Engineer: The target is a bacterial CHRD domain-containing protein, with this sequence: MRSACVAAAVLLAVASCSQTPKVETDPETGRVDVDVEAPGAEESWSGNLSPVGGSGVSGTATARGMGDATHSTVTIRGGRSGGVHPWHIHEGTCGDANAPIVGPASAYPPLNVGSGGTATAQAHVPVELNEARRYIVNVHASPTNLGTIVACGVLDD

The starting minibinder is: LISPKEFFKKLVEKNPGKSSIYQYYYEQFMNDPEKLEEFLEEYGSKSPMVREMYEVYKELKAQ

A model of the two together, with the target as the first chain:
């Protein structure tokens, strides 16, 4: 295998600018550094959604960083068939009535409960979550009753 | 028709603790004052939360 550069007359020095060992030419220079744009700093968050107020609604939530945005998925069970539940990531703690929604509310398609009492929804939120802050997911009772929370969970990284 | 921006600003002024709730509805109606009025009229008798909003709406219309 010859993905090597020889600086001396006898042997090419190998530089690892490629993450595949099949790379034949390495632009290694003695003086130019290479910036890698890999998303190695993207955070992953998860949590369980616990019922609020005896709703019987529970589930899971995840969120992961995607550059300057966050992708989030929520799955619930124990919902009423045909129920429509808005949901959002909020900055705060469960039970905090003033917790602001992260990003625009329109980034969060509602959960539409099927005949088996389950629903799943995904959001692309154009905001990066900050590891120094606390985040929750609220599941609201309906599009006309946002003030009642039926499930809440902390997003842990 | 009442401007959605003016209406939701008033709602936040009256109850700052519901600002995230009002953000949700403002985003739905910010460009559609006719739909905002239809929503309030349809659900103002069916939902206590929407009734509270509709009372503020009617107050603003009376000014």
């Amino acid at each position: 295998m010859r993905s090597a550069c020889v600086a001396a007359a006898v042997l090419l020095a190998v530089a690892s600018c490629s993450q595949t060992p099949k790379v034949e030419t390495d632009p290694e220079t003695g003086r130019v550094d290479v910036d890698v744009e890999a998303p190695g700093a993207e955070e992953s968050w998860s949590g369980n959604l616990s019922p609020v107020g005896g709703s019987g609604v529970s589930g899971t939530a995840t969120a992961r960083g995607m550059g300057d945005a966050t992708h989030s998925t929520v799955t619930i069970r124990g919902g009423r068939s045909g129920g429509v539940h808005p949901w959002h990531i909020h900055e705060g703690t469960c039970g905090d009535a003033n917790a602001p929604i992260v990003g625009p509310a329109s980034a969060y398609p509602p959960l539409n409960v099927g005949s088996g009492g389950t629903a799943t929804a995904q959001a692309h939120v154009p905001v990066e979550l900050n590891e120094a802050r606390r985040y929750i997911v609220n599941v609201h009772a309906s599009p006309t009753n946002l003030g009642t929370i039926v499930a809440c969970g902390v997003l842990d990284d | 028709l009442i401007s959605p921006k003016e209406f939701f600003k008033k709602l936040v002024e009256k109850n700052p603790g519901k600002s995230s709730i009002y953000q949700y509805y403002y985003e739905q109606f910010m460009n559609d004052p006719e739909k905002l009025e239809e929503f309030l009229e349809e659900y103002g008798s069916k939902s206590p939360m929407v009734r509270e909003m509709y009372e503020v709406y009617k107050e603003l219309k009376a000014q």

Analyst: All the structures and outcomes we discuss are computed predictions, plausible but not verified by measurement.

Engineer: The first round is Q23E. In binder helix 2, Q23 rests against target I101 and hydrogen-bonds to the G103 backbone. Does the mutation strengthen or weaken the complex?

Analyst: It is predicted to weaken it, leaving no reliable binding pose. Glutamate cannot donate a hydrogen bond as glutamine does, which may cost the link to G103.

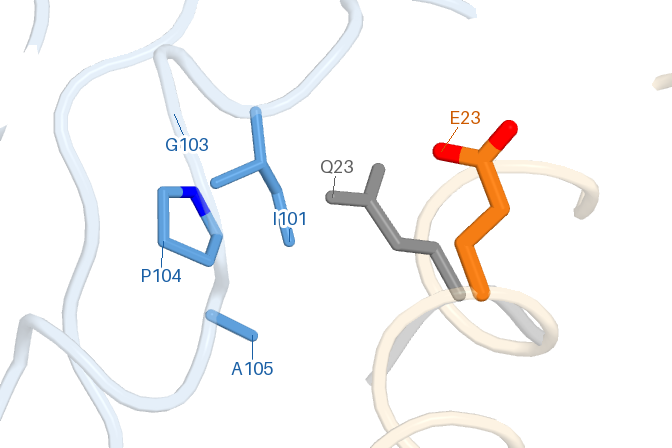
Q23E is overlaid on the earlier pose, with the old side chain gray, the new one orange, and target residues including I101 and G103 blue. Each close-up shows one of several predicted models, with close polar atoms joined by dashes; the text goes by what most predictions agree on, which may be fewer bonds.

Engineer: Also in helix 2, E27 touches target P104 and A105 and hydrogen-bonds to the backbone of A105 and S106. Would E27Q bind less well than the starting design?

Analyst: Yes, less well in the prediction, and its placement is uncertain. A charged carboxylate probably suits those backbone NH groups better than a neutral amide.

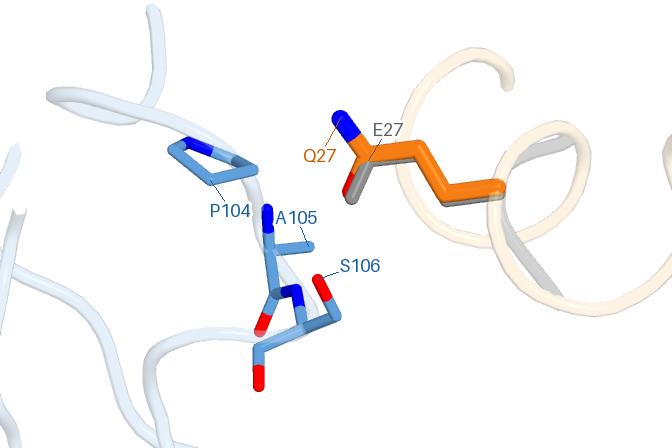
E27Q is overlaid on the earlier pose beside target P104, A105 and S106.

Engineer: M49, in binder helix 4, lies against target N145 and L146. Is M49L a help, a hindrance or neither?

Analyst: A predicted hindrance, with no trustworthy pose. Branched leucine may fit poorly where a longer, flexible side chain can reach.

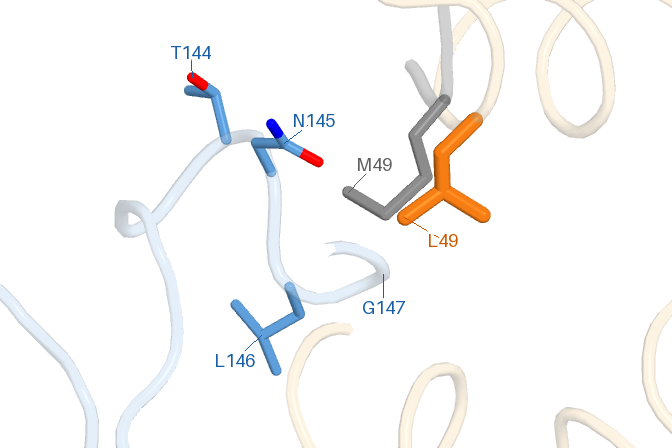
M49L is shown with target T144 through G147.

Engineer: E27F puts a ring in place of the glutamate bonded to the target's A105 and S106 backbone. For deciding what to keep, should it bind worse?

Analyst: Yes, it is expected to bind worse. No dependable pose emerges, but phenylalanine's inability to make those hydrogen bonds is a likely cause.

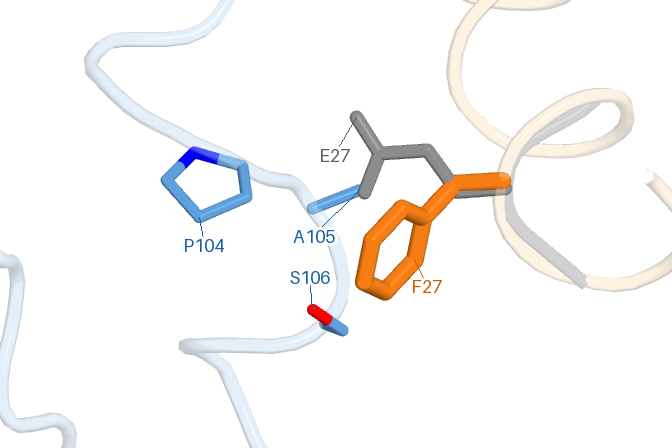
E27F is superimposed on the earlier pose near target P104, A105 and S106.

Engineer: P16 sits in a binder loop and only grazes target N98. Does P16A strengthen or weaken the complex?

Analyst: It weakens the modelled complex and leaves the pose unsettled. So faint a contact doesn't explain that; proline might be stiffening the loop.

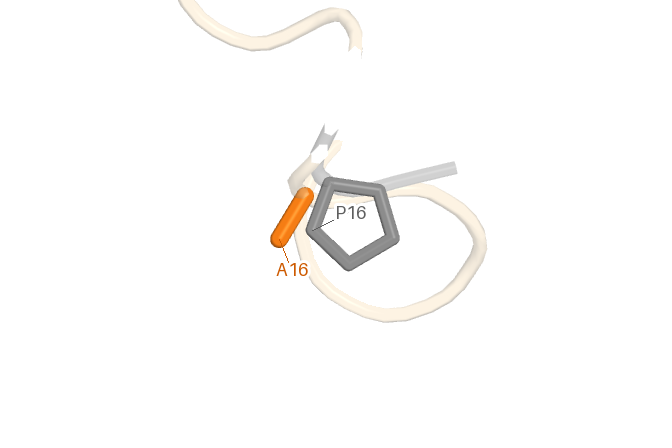
P16A is shown with no target residue close enough to draw.

Engineer: In another binder loop, S47 hydrogen-bonds to the backbone of target T144. Would S47D bind less well?

Analyst: Yes, predicted binding is poorer, with no clear placement. Serine's hydroxyl may donate a bond to a backbone carbonyl, which aspartate would repel.

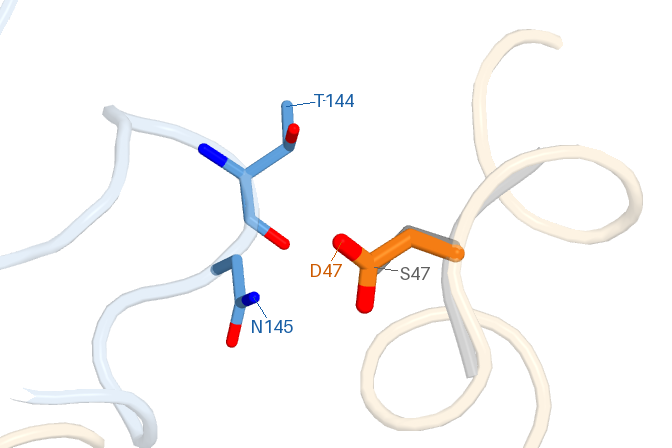
S47D is overlaid on the earlier pose beside target T144 and N145.

Engineer: Q23M replaces the glutamine that meets target I101 and bonds to G103. What is your verdict?

Analyst: A hindrance, as computed, and the pose is unreliable. Methionine could offer packing but, like glutamate, has no side-chain donor. Both results suggest that the amide matters.

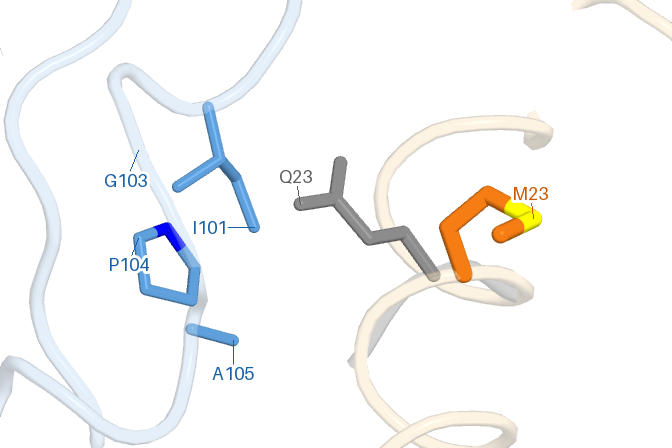
Q23M is superimposed on the earlier pose near target I101 and G103.

Engineer: E27I puts a branched hydrocarbon where glutamate meets target P104, A105 and S106. Should it bind worse than the design we are keeping?

Analyst: Yes, worse by prediction, without a convincing pose. Amide, aromatic and aliphatic replacements all fall short, which points to a need for the carboxylate.

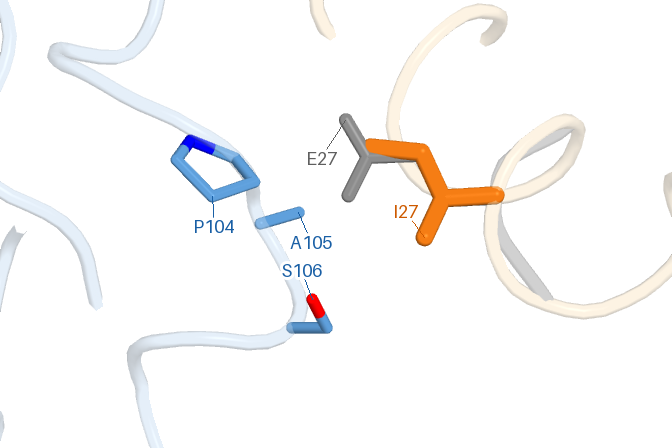
E27I is laid onto the earlier pose by target P104, A105 and S106.

Engineer: S20, in binder helix 2, brushes target H90, A97, A99, P100 and I101. Does S20Q strengthen or weaken the complex?

Analyst: It is predicted to weaken it, and no contacts can be assigned with confidence. Extra length alone seems insufficient here. The starting sequence remains our working design.

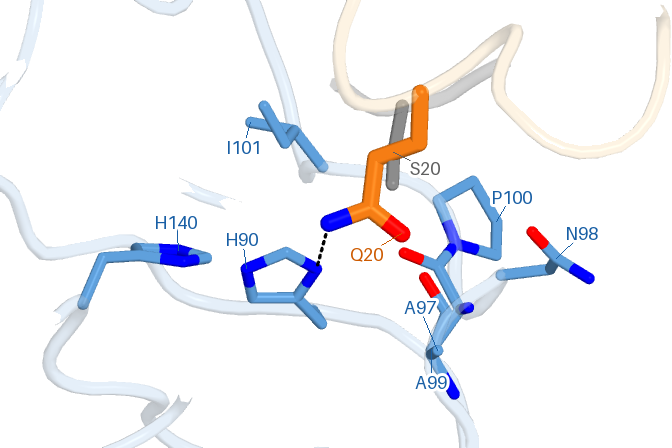
S20Q is shown among target H90, A97 through I101, and H140.

Engineer: Would S20H, replacing that same loosely touching serine, bind less well than the working design?

Analyst: No, it is predicted to bind far better. H20 hydrogen-bonds to the target's A97 backbone and nestles against N98 and I101, while binder E27 gains a bond to target S106. A compact, rigid ring may combine packing and bonding in a way flexible glutamine cannot. S20H joins the working design.

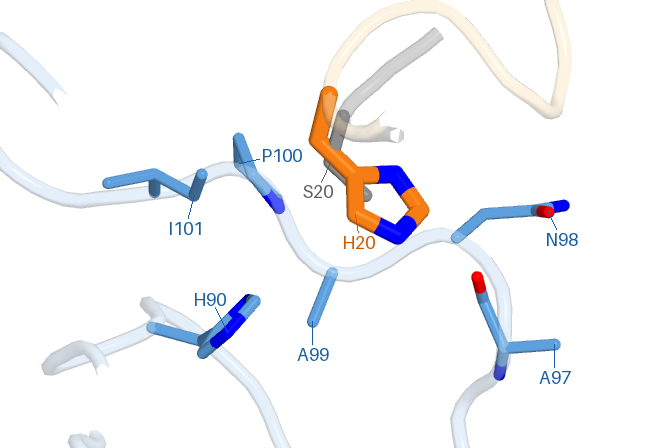
S20H is shown with target H90 and A97 through I101.

Engineer: One helical turn along, binder Y24 contacts target P86, H88, A105 and L146. Is Y24H a help, a hindrance or neither?

Analyst: A help to predicted binding, so we carry it forward. H24 hydrogen-bonds to target H88 while still touching A105 and L146, and binder Y25 regains contact with L146. The smaller ring probably preserves enough packing while bringing a nitrogen within reach of H88.

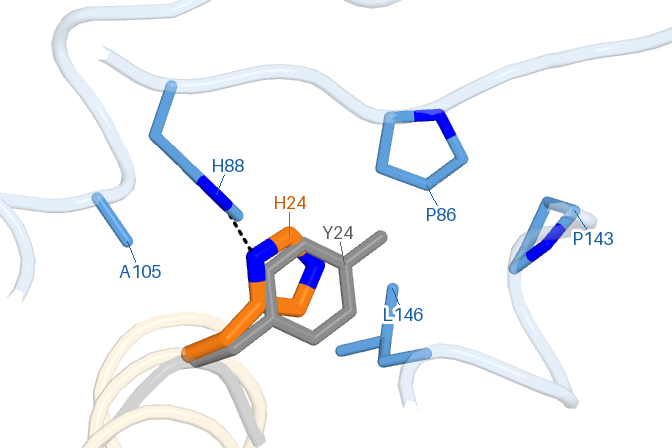
Y24H is shown near target P86, H88, A105 and L146.

Engineer: H24M replaces that new histidine, with its bond to target H88 and contacts with A105 and L146. Should it bind worse than the version we just kept?

Analyst: Yes, far worse in the prediction. M24 touches target I101, H140 and L146, but the H88 bond is gone. Binder H20 trades packing against target I101 for A97, binder I21 trades L146 for G147, and binder Q23 loses its G103 bond. A ring at 24, especially one bonded to H88, may keep the helix aligned. H24 stays.

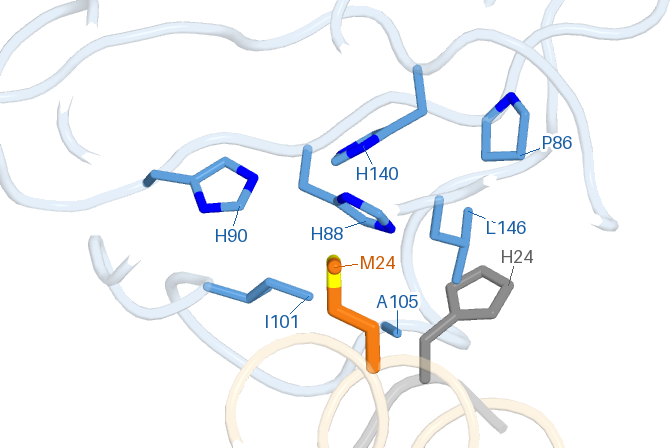
H24M is shown among target H88, I101, A105, H140 and L146.

Engineer: I21, in binder helix 2, leans on target L146. Does I21G strengthen or weaken the complex?

Analyst: It greatly weakens the modelled complex. G21 scarcely reaches L146. Binder H24 gains packing against target H88, but binder H20 loses its packing against N98 and I101, and Q23 its bond to G103. Glycine probably removes a hydrophobic support and loosens the helix.

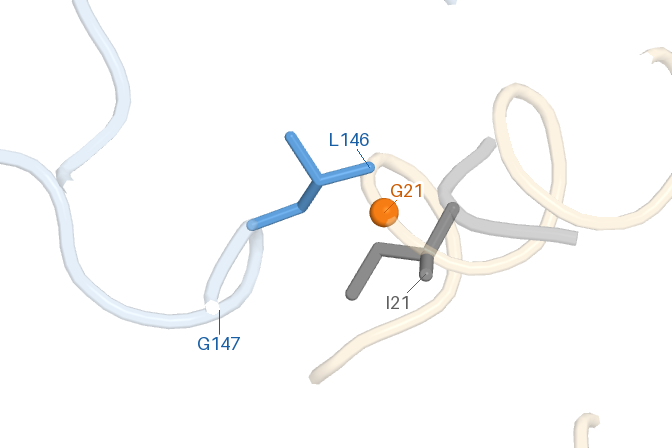
I21G is shown beside target L146 and G147.

Engineer: Would I21H, which keeps some bulk where isoleucine meets target L146, bind less well than the working design?

Analyst: Yes, far less well by prediction, with no credible pose. Taken with glycine, this suggests that L146 needs a nonpolar partner of suitable shape.

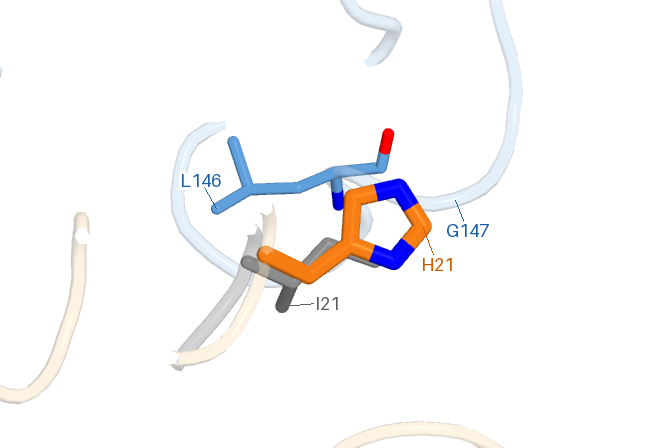
I21H is shown next to target L146 and G147.

Engineer: Y25, on the same binder helix, hydrogen-bonds to the target's P143 backbone and lies against L146. What is your verdict on Y25R?

Analyst: A large predicted hindrance, and the placement becomes uncertain. Arginine can donate hydrogen bonds, but probably cannot replace a rigid ring that both covers L146 and aims a hydroxyl at P143.

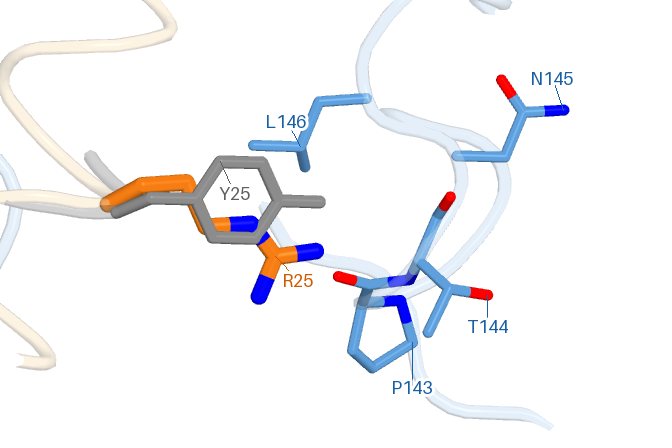
Y25R is overlaid on the earlier pose beside target P143 through L146.

Engineer: G17, in a binder loop, just skims target A97 and N98. As we choose what to keep, should G17Y bind worse?

Analyst: Yes, it is expected to bind far worse. Y17 still only skims those residues, and binder H20 loses its packing against N98. That hardly explains so large a drop; the loop may need a backbone shape that favors glycine.

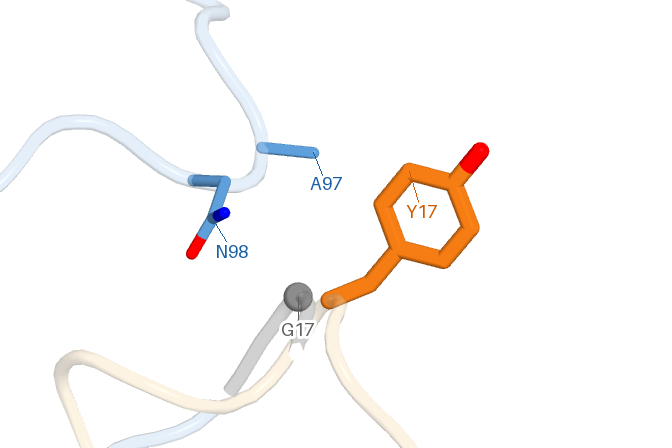
G17Y is shown near target A97 and N98.

Engineer: In the working design, M49 in helix 4 contacts target T144, N145 and L146. Does M49E strengthen or weaken the complex?

Analyst: It is predicted to strengthen it greatly, so we keep it. E49 stays against N145 and L146 and adds hydrogen bonds to the backbone of L146 and G147. Glutamate probably preserves methionine's reach, which leucine lacks, while offering a carboxylate to backbone NH groups.

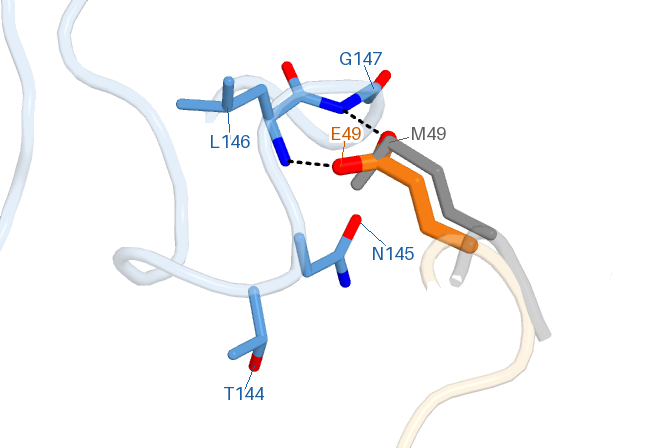
M49E is shown with target T144 through G147.

Engineer: Which design is best overall?

Analyst: S20H/Y24H/M49E, which has a confidently modelled interface and is predicted to bind far better than the start. Its sequence is: LISPKEFFKKLVEKNPGKSHIYQHYYEQFMNDPEKLEEFLEEYGSKSPEVREMYEVYKELKAQ

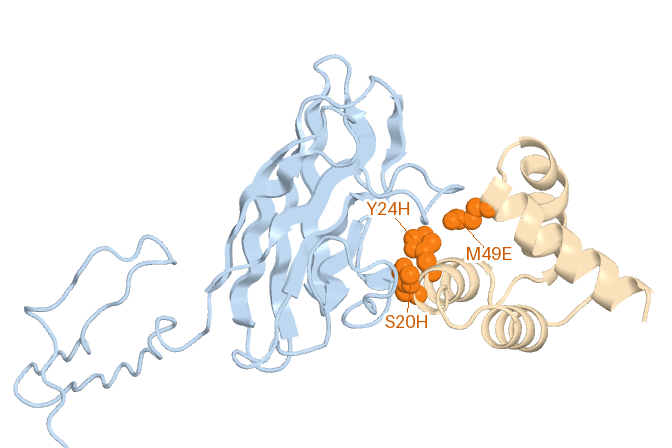
The whole final complex is shown with the target pale blue, the binder pale orange, and the S20H/Y24H/M49E side chains as orange spheres.

Engineer: What does this target want from a binder?

Analyst: The predictions favor hydrogen bonds to the target's backbone, arranged around hydrophobic contacts with its I101 and L146. Binder glutamates serve two stretches, E27 at target A105 and S106, and E49 at L146 and G147. Histidines suit binder positions 20 and 24, bonding to the target's A97 backbone and to H88, while binder Q23 offers its amide to G103.

Binder I21 and Y25 cover target L146, with Y25 also bonding to P143. Target T144 takes a backbone bond from binder S47 and packing from F39, Y43 and V50, though those three are never varied.

The predictions disfavor removing the carboxylate at 27, putting acids at the likely donor positions 23 and 47, and replacing I21 with something tiny or polar. They also argue against flexible chains where rings fit at 20, 24 and 25, methionine at 23, and leucine at 49. Loop residues P16 and G17 appear worth preserving, however little they touch the target.